# Edits to a minibinder against endoribonuclease YbeY

The target is endoribonuclease YbeY from Eubacteriales.

Target sequence: MDIVINNENNYPIEASYEDTMKKIASLALEKEGLDDNYEVGLTYVSKEEIRDLNRDYRDIDKVTDVLSFPLIEDFSSDETLLGDVVISYEVAQEQAKEYGHSLEREIMFLFTHSILHLLGYDHIEDDERLIMEQRQREILDELKITR

Starting binder sequence: MTREERAERLRQMSYFRRLAFIFRELEAMLRGMESGDEEGLEILRELGGSMSYSEIKALSEIVKEIIRPRLEAR

The two are predicted to dock like this:
Amino acid sequence: MDIVINNENNYPIEASYEDTMKKIASLALEKEGLDDNYEVGLTYVSKEEIRDLNRDYRDIDKVTDVLSFPLIEDFSSDETLLGDVVISYEVAQEQAKEYGHSLEREIMFLFTHSILHLLGYDHIEDDERLIMEQRQREILDELKITR
Amino acid sequence: MTREERAERLRQMSYFRRLAFIFRELEAMLRGMESGDEEGLEILRELGGSMSYSEIKALSEIVKEIIRPRLEAR
């Protein structure tokens, strides 16, 4: 499991976050019956930057907390570029305060959510949402990343 | 930015970041042609060669179409 990180705005991210994120991604892959020979892109951005991405590519001119960019539709292929995760650091800070969580917990929650999207999970329909939420709780609980 | 500097920067980027960077460069070229924007004209001189407005616009649309259907929000 490899993570290519972009933090051009120099947000104060603890070095341990990458190791925890590799464990999250590897565990999610394991639960899907996949090995962990994949690469994930991770970018930390501002509120304004994620709003710009959302507007430019999704035609939705709003701030969001995370964007996901899946690259694999068929996991039987030889492709190893799983996709990209884009997290708004500022929105994660605000949500951590609002929910009473640590910033680390919130970032790991958003990262886990995005990893499941890269693996093909969706939450448009209620039954899909419940399945995705359950898998997300299982991963976070197993790694002891709690409220 | 020179071709060599661009190549080095792109080698360090993830796949999505490469696409987004390419899209922004193509859009800058279009602004250079439309309004004489200095950044866009520099990029055209460095990378664009003899490409027409319609060719650059077509490439910009292609890159956007690769990104748009895949990009998902929470």
């Amino acid at each position: 499991m490899d993570i290519v990180i972009n933090n051009e705005n120099n947000y104060p991210i603890e070095a341990s976050y990458e190791d925890t994120m590799k464990k999250i991604a590897s565990l999610a892959l394991e639960k899907e019956g996949l090995d962990d020979n994949y690469e994930v892109g991770l970018t930390y951005v501002s509120k304004e930057e994620i709003r710009d991405l959302n507007r430019d590519y999704r035609d939705i001119d709003k701030v969001t907390d995370v964007l996901s960019f899946p690259l694999i539709e068929d996991f039987s292929s030889d492709e190893t570029l799983l996709g990209d995760v884009v997290i708004s650091y500022e929105v994660a800070q605000e949500q951590a305060k609002e929910y009473g969580h640590s910033l680390e917990r919130e970032i790991m929650f958003l990262f886990t959510h995005s990893i499941l999207h890269l693996l093909g999970y969706d939450h448009i329909e209620d039954d899909e949402r419940l399945i995705m939420e359950q898998r997300q709780r299982e991963i976070l609980d197993e790694l002891k990343i709690t409220r | 930015m020179t071709r060599e500097e661009r190549a080095e920067r792109l080698r360090q980027m993830s796949y999505f970041r490469r696409l987004a960077f390419i899209f922004r460069e193509l859009e800058a070229m279009l602004r250079g042609m439309e309004s004489g924007d200095e950044e866009g004209l520099e990029i055209l001189r460095e990378l664009g060669g003899s490409m027409s407005y319609s060719e650059i616009k077509a490439l910009s649309e292609i890159v956007k179409e690769i990104i748009r259907p895949r990009l998902e929000a929470r």

All structures and binding effects described here, however plausible, are computed predictions rather than measurements.

Step 1. E72->S moves predicted binding downward. Binder position 72 lies in a loop, where the edit trades a negative charge for a short hydroxyl side chain. Neither design is placed reliably on the target, so contacts cannot explain the decline. The starting design remains the parent sequence.

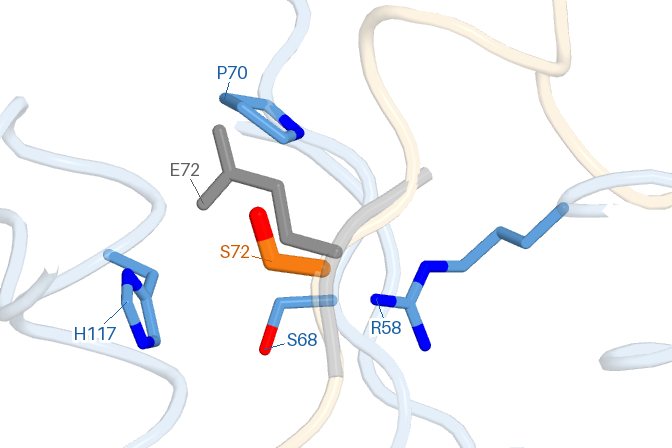
Binder edit E72->S, with the old side chain in gray, the new one in orange and target R58, S68, P70 and H117 in blue. Each close-up shows one of several predicted models, with close polar atoms joined by dashes; the text follows the consensus of the predictions, so the two can differ.

Step 2. The edit R70->E is unfavorable for predicted binding. It reverses a charge in binder helix 4, but the binding geometry is uncertain both before and after, leaving the cause open. The parent sequence keeps R70.

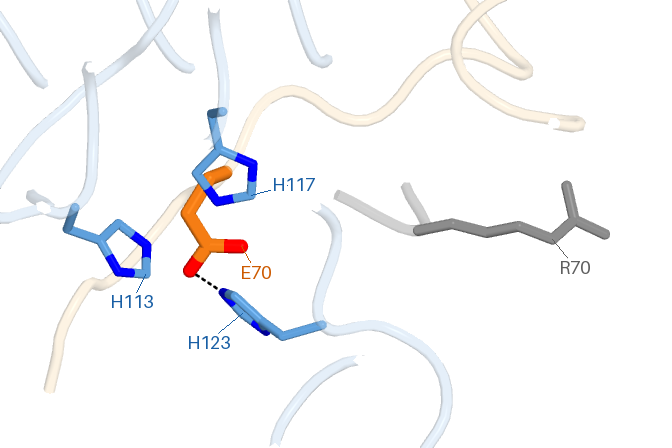
R70->E with target H113, H117 and H123, the old binder overlaid on the new pose.

Step 3. As for F16->H, the binder is predicted to bind worse. A hydrophobic ring in helix 2 becomes smaller and more polar. Lost nonpolar surface may be the cost, although neither model offers dependable contacts to support this. The edit is dropped.

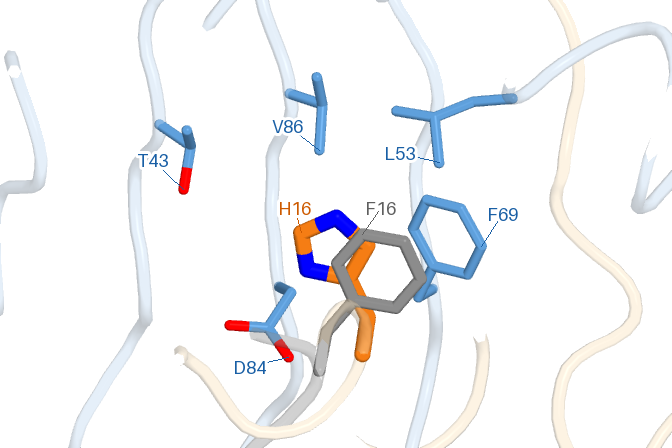
F16->H with target T43, L53, F69, D84 and V86.

Step 4. If A20->V is made, binding is expected to be far better. The binder now adopts a well-defined position, with V20 in helix 2 resting against L53 and Y57 of a target helix. The two added methyl groups plausibly fill a hydrophobic space that alanine leaves open. This variant becomes the parent sequence.

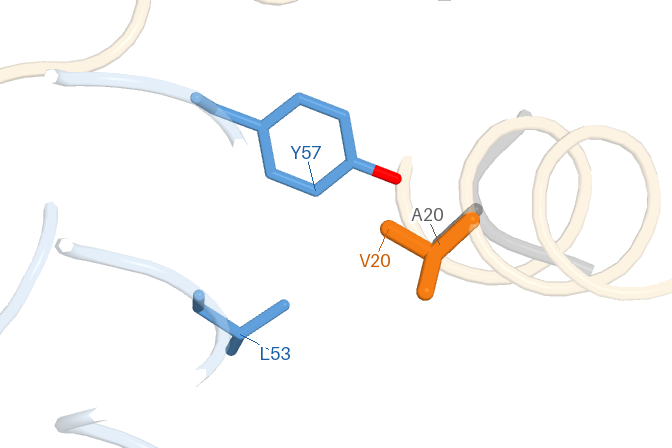
A20->V with target L53 and Y57.

Step 5. I67->M/R68->F/E72->H sends predicted binding sharply downward. In the parent sequence, I67 of helix 4 lies against target Y57 and F69, while its neighbor R68 grazes Y57. Binder E72 makes a backbone-to-backbone hydrogen bond with target S68, contacts P70 and hydrogen-bonds to H117. The variant has no reliable placement and is discarded, with no single edit identifiable as the cause.

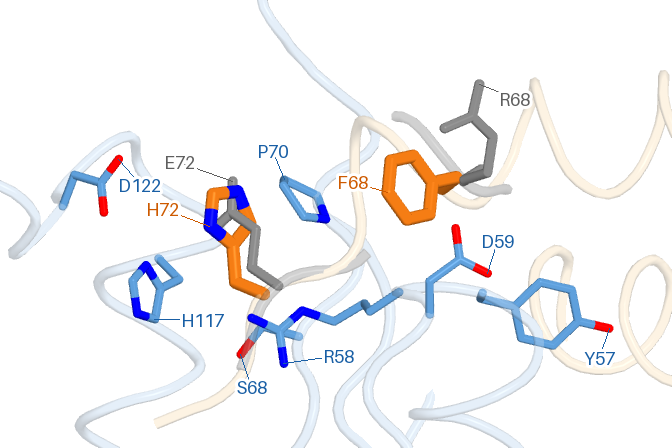
R68->F/E72->H with target Y57, D59, S68, P70 and H117.

Step 6. The edit L71->Y is strongly unfavorable for modelled binding. Binder loop residue L71 nestles among target Y57, R58, L67 and F69, and its backbone hydrogen-bonds to R58. With tyrosine the complex becomes uncertain, suggesting that this site cannot accommodate a larger, rigid ring with a polar tip. L71 stays.

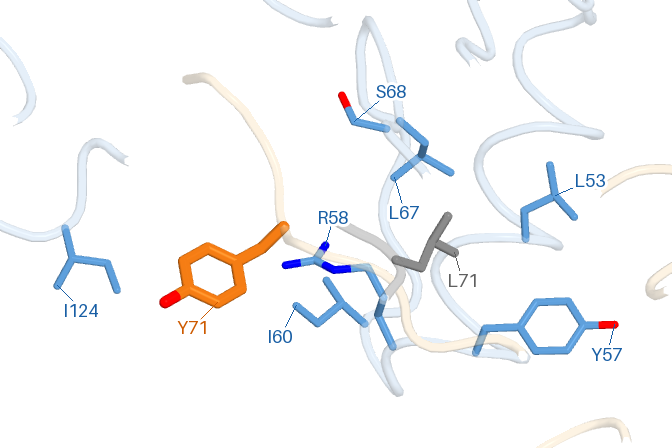
L71->Y overlaid on the earlier pose, with target Y57, R58, L67 and S68.

Step 7. As for R70->W, the binder ends up with far worse predicted binding. R70 in helix 4 leans on target F69, whereas the tryptophan variant has no dependable binding geometry. An aromatic neighbor does not guarantee room for another ring, and the flexible arginine may simply fit where a bulky indole cannot. The edit is not kept.

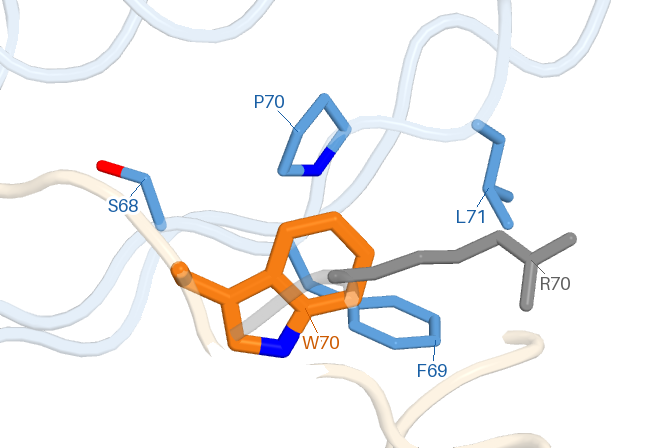
R70->W overlaid on the earlier pose, with target S68, F69, P70 and L71.

Step 8. If S14->Y is made, binding is expected to be much poorer. Binder loop residue S14 touches V4 and hydrogen-bonds to D84, both in target strands. The variant cannot be placed with confidence. Tyrosine retains a hydroxyl but probably holds it too far out and crowds the strands. S14 is retained.

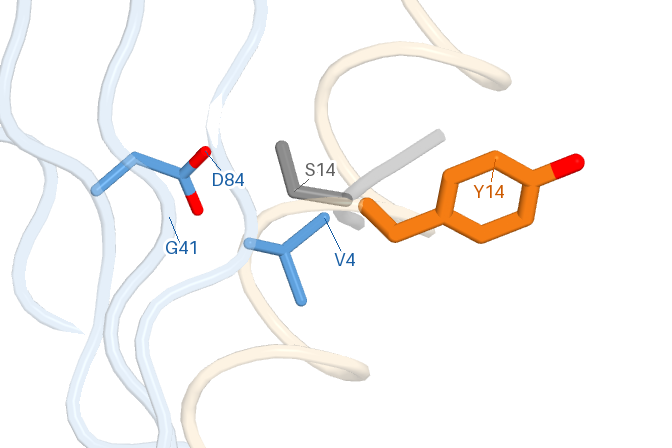
S14->Y overlaid on the earlier pose, with target V4, G41 and D84.

Step 9. R17->A moves predicted binding upward. R17 in helix 2 contacts target N6 and T43 and forms a salt bridge with E8, while alanine only brushes target N6 and D84. Binder L71 also loses its backbone hydrogen bond to target R58. These losses do not explain the gain, though confining a long, charged side chain here may cost more than its contacts return. The edit joins the parent sequence.

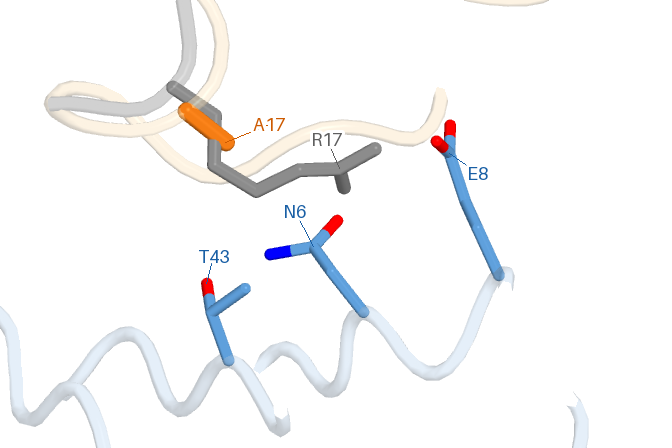
R17->A with target N6, E8 and T43.

Step 10. The combination Y15->L/F23->H/R24->K is favorable for predicted binding. All three edits lie in helix 2. Binder position 15 keeps its contact with target L71 but gives up F69. H23 preserves the packing against target Y57 and adds a hydrogen bond to it. Binder R24 grazes target L53, whereas K24 has no persistent partner. The new hydrogen bond could contribute, but this step does not separate the edits. All three are carried forward.

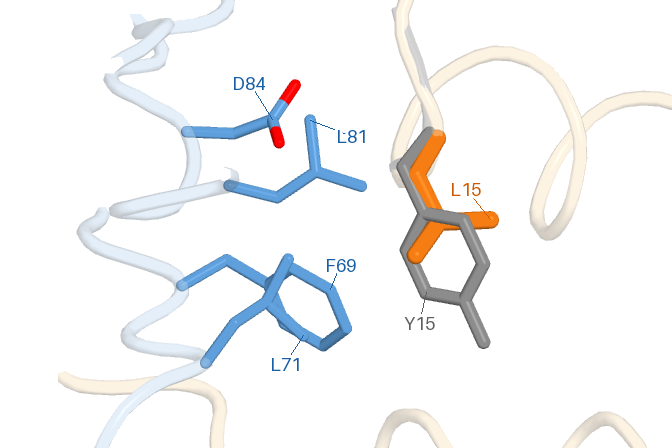
Y15->L with target F69, L71, L81 and D84.

Step 11. As for V20->F, the binder is predicted to bind far worse. Both side chains reach target L53 from helix 2, and binder K24 even gains a salt bridge with target E49, so the contacts alone do not account for the drop. Since valine also outperforms alanine, the site probably suits an intermediate size. V20 stays.

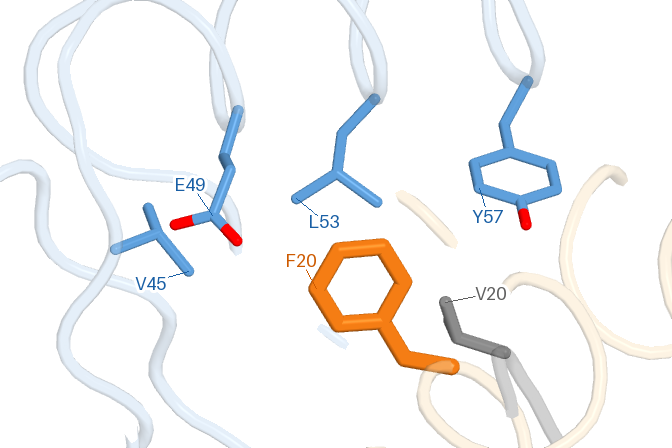
V20->F with target V45, E49, L53 and Y57.

Step 12. If S14->Q/K64->R/R70->H is made, binding is expected to be much poorer. Loop position 14 still touches target V4, but exchanges hydrogen bonds to N6 and D84 for one to E39, with packing against E39 and G41. In helix 4, position 64 keeps target Y57 and adds a salt bridge with D59 and a hydrogen bond to the D56 backbone, while position 70 stays against target F69. Binder V20 and R74 gain target Y57 and F109, respectively, and binder F16 loses target L53. The lost interactions may outweigh the new ones, but no edit is isolated. None is kept.

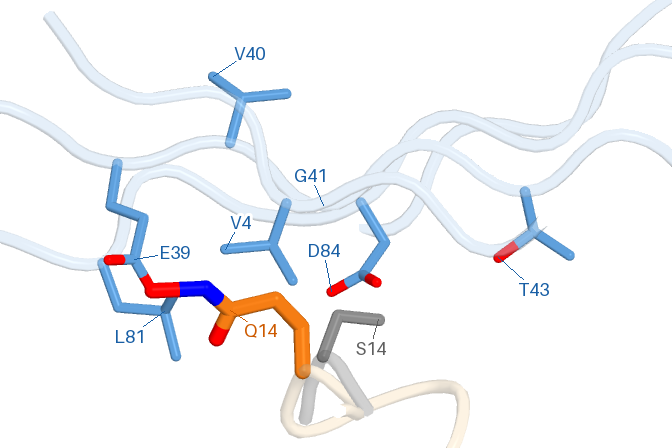
S14->Q with target V4, E39, G41 and D84.

Step 13. F16->Y/I67->M/R70->E drives predicted binding steeply downward. In the parent sequence, F16 of helix 2 sits among target L53, F69, D84 and V86. From helix 4, I67 meets target Y57 and F69, and R70 also meets F69. The variant lacks a settled position, perhaps because three partners of the same target ring change at once. The parent sequence is unchanged.

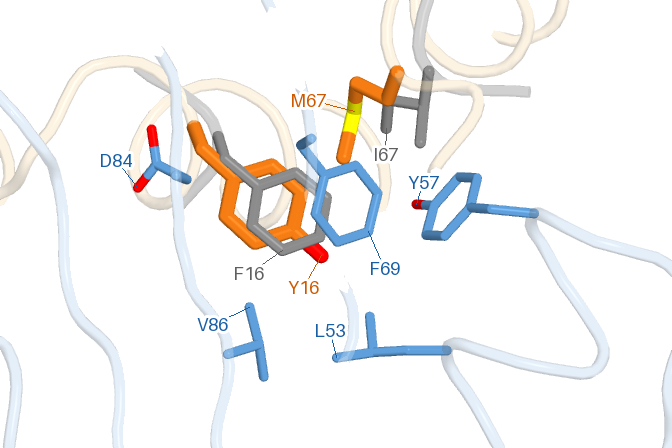
F16->Y/I67->M with target L53, Y57, F69, D84 and V86.

Step 14. The edit L15->Y is roughly neutral for predicted binding. Restoring tyrosine in helix 2 keeps the contact with target L71 and recovers that with F69, to no clear benefit. This suggests that the gain in step 10 comes mainly from F23->H, R24->K or both. The parent sequence keeps L15.

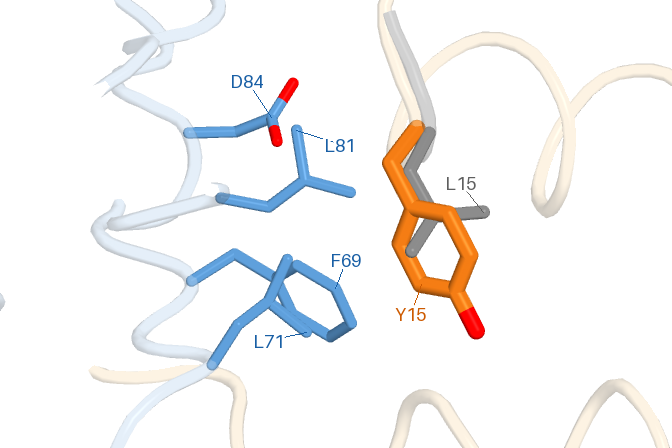
L15->Y with target F69, L71, L81 and D84.

Step 15. As for F16->A, modelled binding ends up far worse. Alanine in helix 2 still touches target F69 and D84 but no longer reaches L53 or V86, and a new contact between binder V20 and target Y57 does not compensate. The phenyl ring appears necessary to fill this largely hydrophobic pocket, consistent with the decline for the smaller, more polar histidine in step 3. F16 stays.

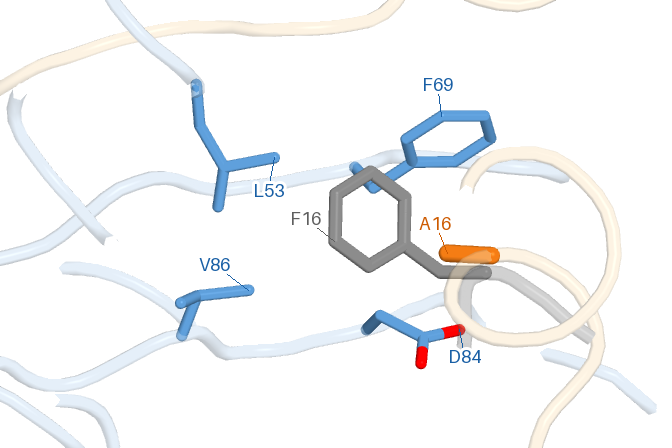
F16->A with target L53, F69, D84 and V86.

Step 16. If F16->R/K64->F/R68->L is made, binding is expected to be far poorer. The edits replace the pocket-filling ring in helix 2 and two helix 4 residues that lie against target Y57, of which R68 also forms a salt bridge with target D59. No trustworthy arrangement remains. A charge in the pocket and the missing salt bridge are both plausible causes, but cannot be told apart. The variant is discarded.

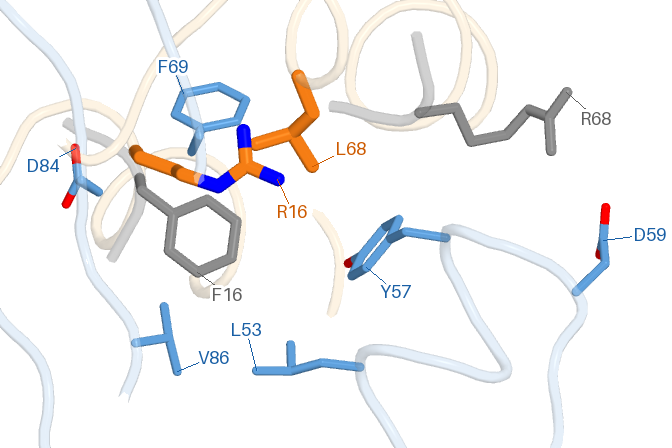
F16->R/R68->L overlaid on the earlier pose, with target L53, Y57, D59, F69, D84 and V86.

The best design overall is that of step 10, which carries Y15->L/R17->A/A20->V/F23->H/R24->K. Its interface is modelled with confidence, and its predicted binding is far better than that of the start.

Final binder sequence: MTREERAERLRQMSLFARLVFIHKELEAMLRGMESGDEEGLEILRELGGSMSYSEIKALSEIVKEIIRPRLEAR

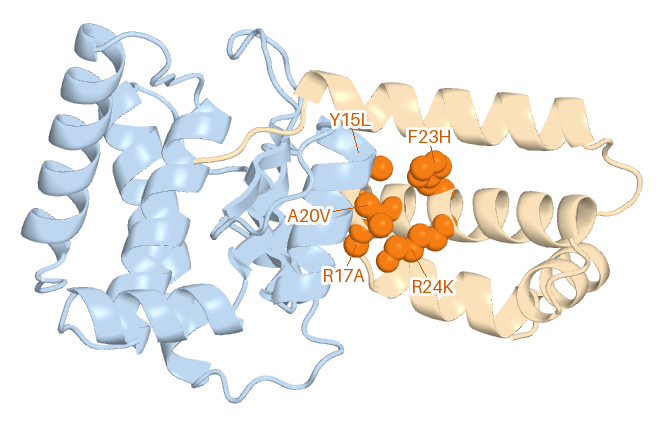
The final complex, with the target in pale blue, the binder in pale orange and side chains that differ from the start as orange spheres.

The predictions favor a binder that covers target L53, Y57 and F69 with closely fitted hydrophobic side chains: phenylalanine at binder position 16, valine at 20 and leucine at 71, supported by L19 and I67. Beside the target strands, they favor small residues, with serine at 14 hydrogen-bonding to target N6 and D84, and alanine rather than arginine at 17. Position 15 accepts leucine or tyrosine.

Polar contacts surround this core in the model, though most are not tested individually. Binder H23 hydrogen-bonds to target Y57, and binder E72 to target S68 and H117. Binder R9, R68 and R74 form salt bridges with target E8, D59 and D65, respectively.

The predictions disfavor bulky aromatic rings at binder positions 14, 20, 70 and 71, and a smaller or more polar residue at 16. Glutamate at 70 and serine at 72 also fare worse, although in poorly defined complexes. Against this target, side-chain fit appears to be a better guide to predicted binding than added salt bridges.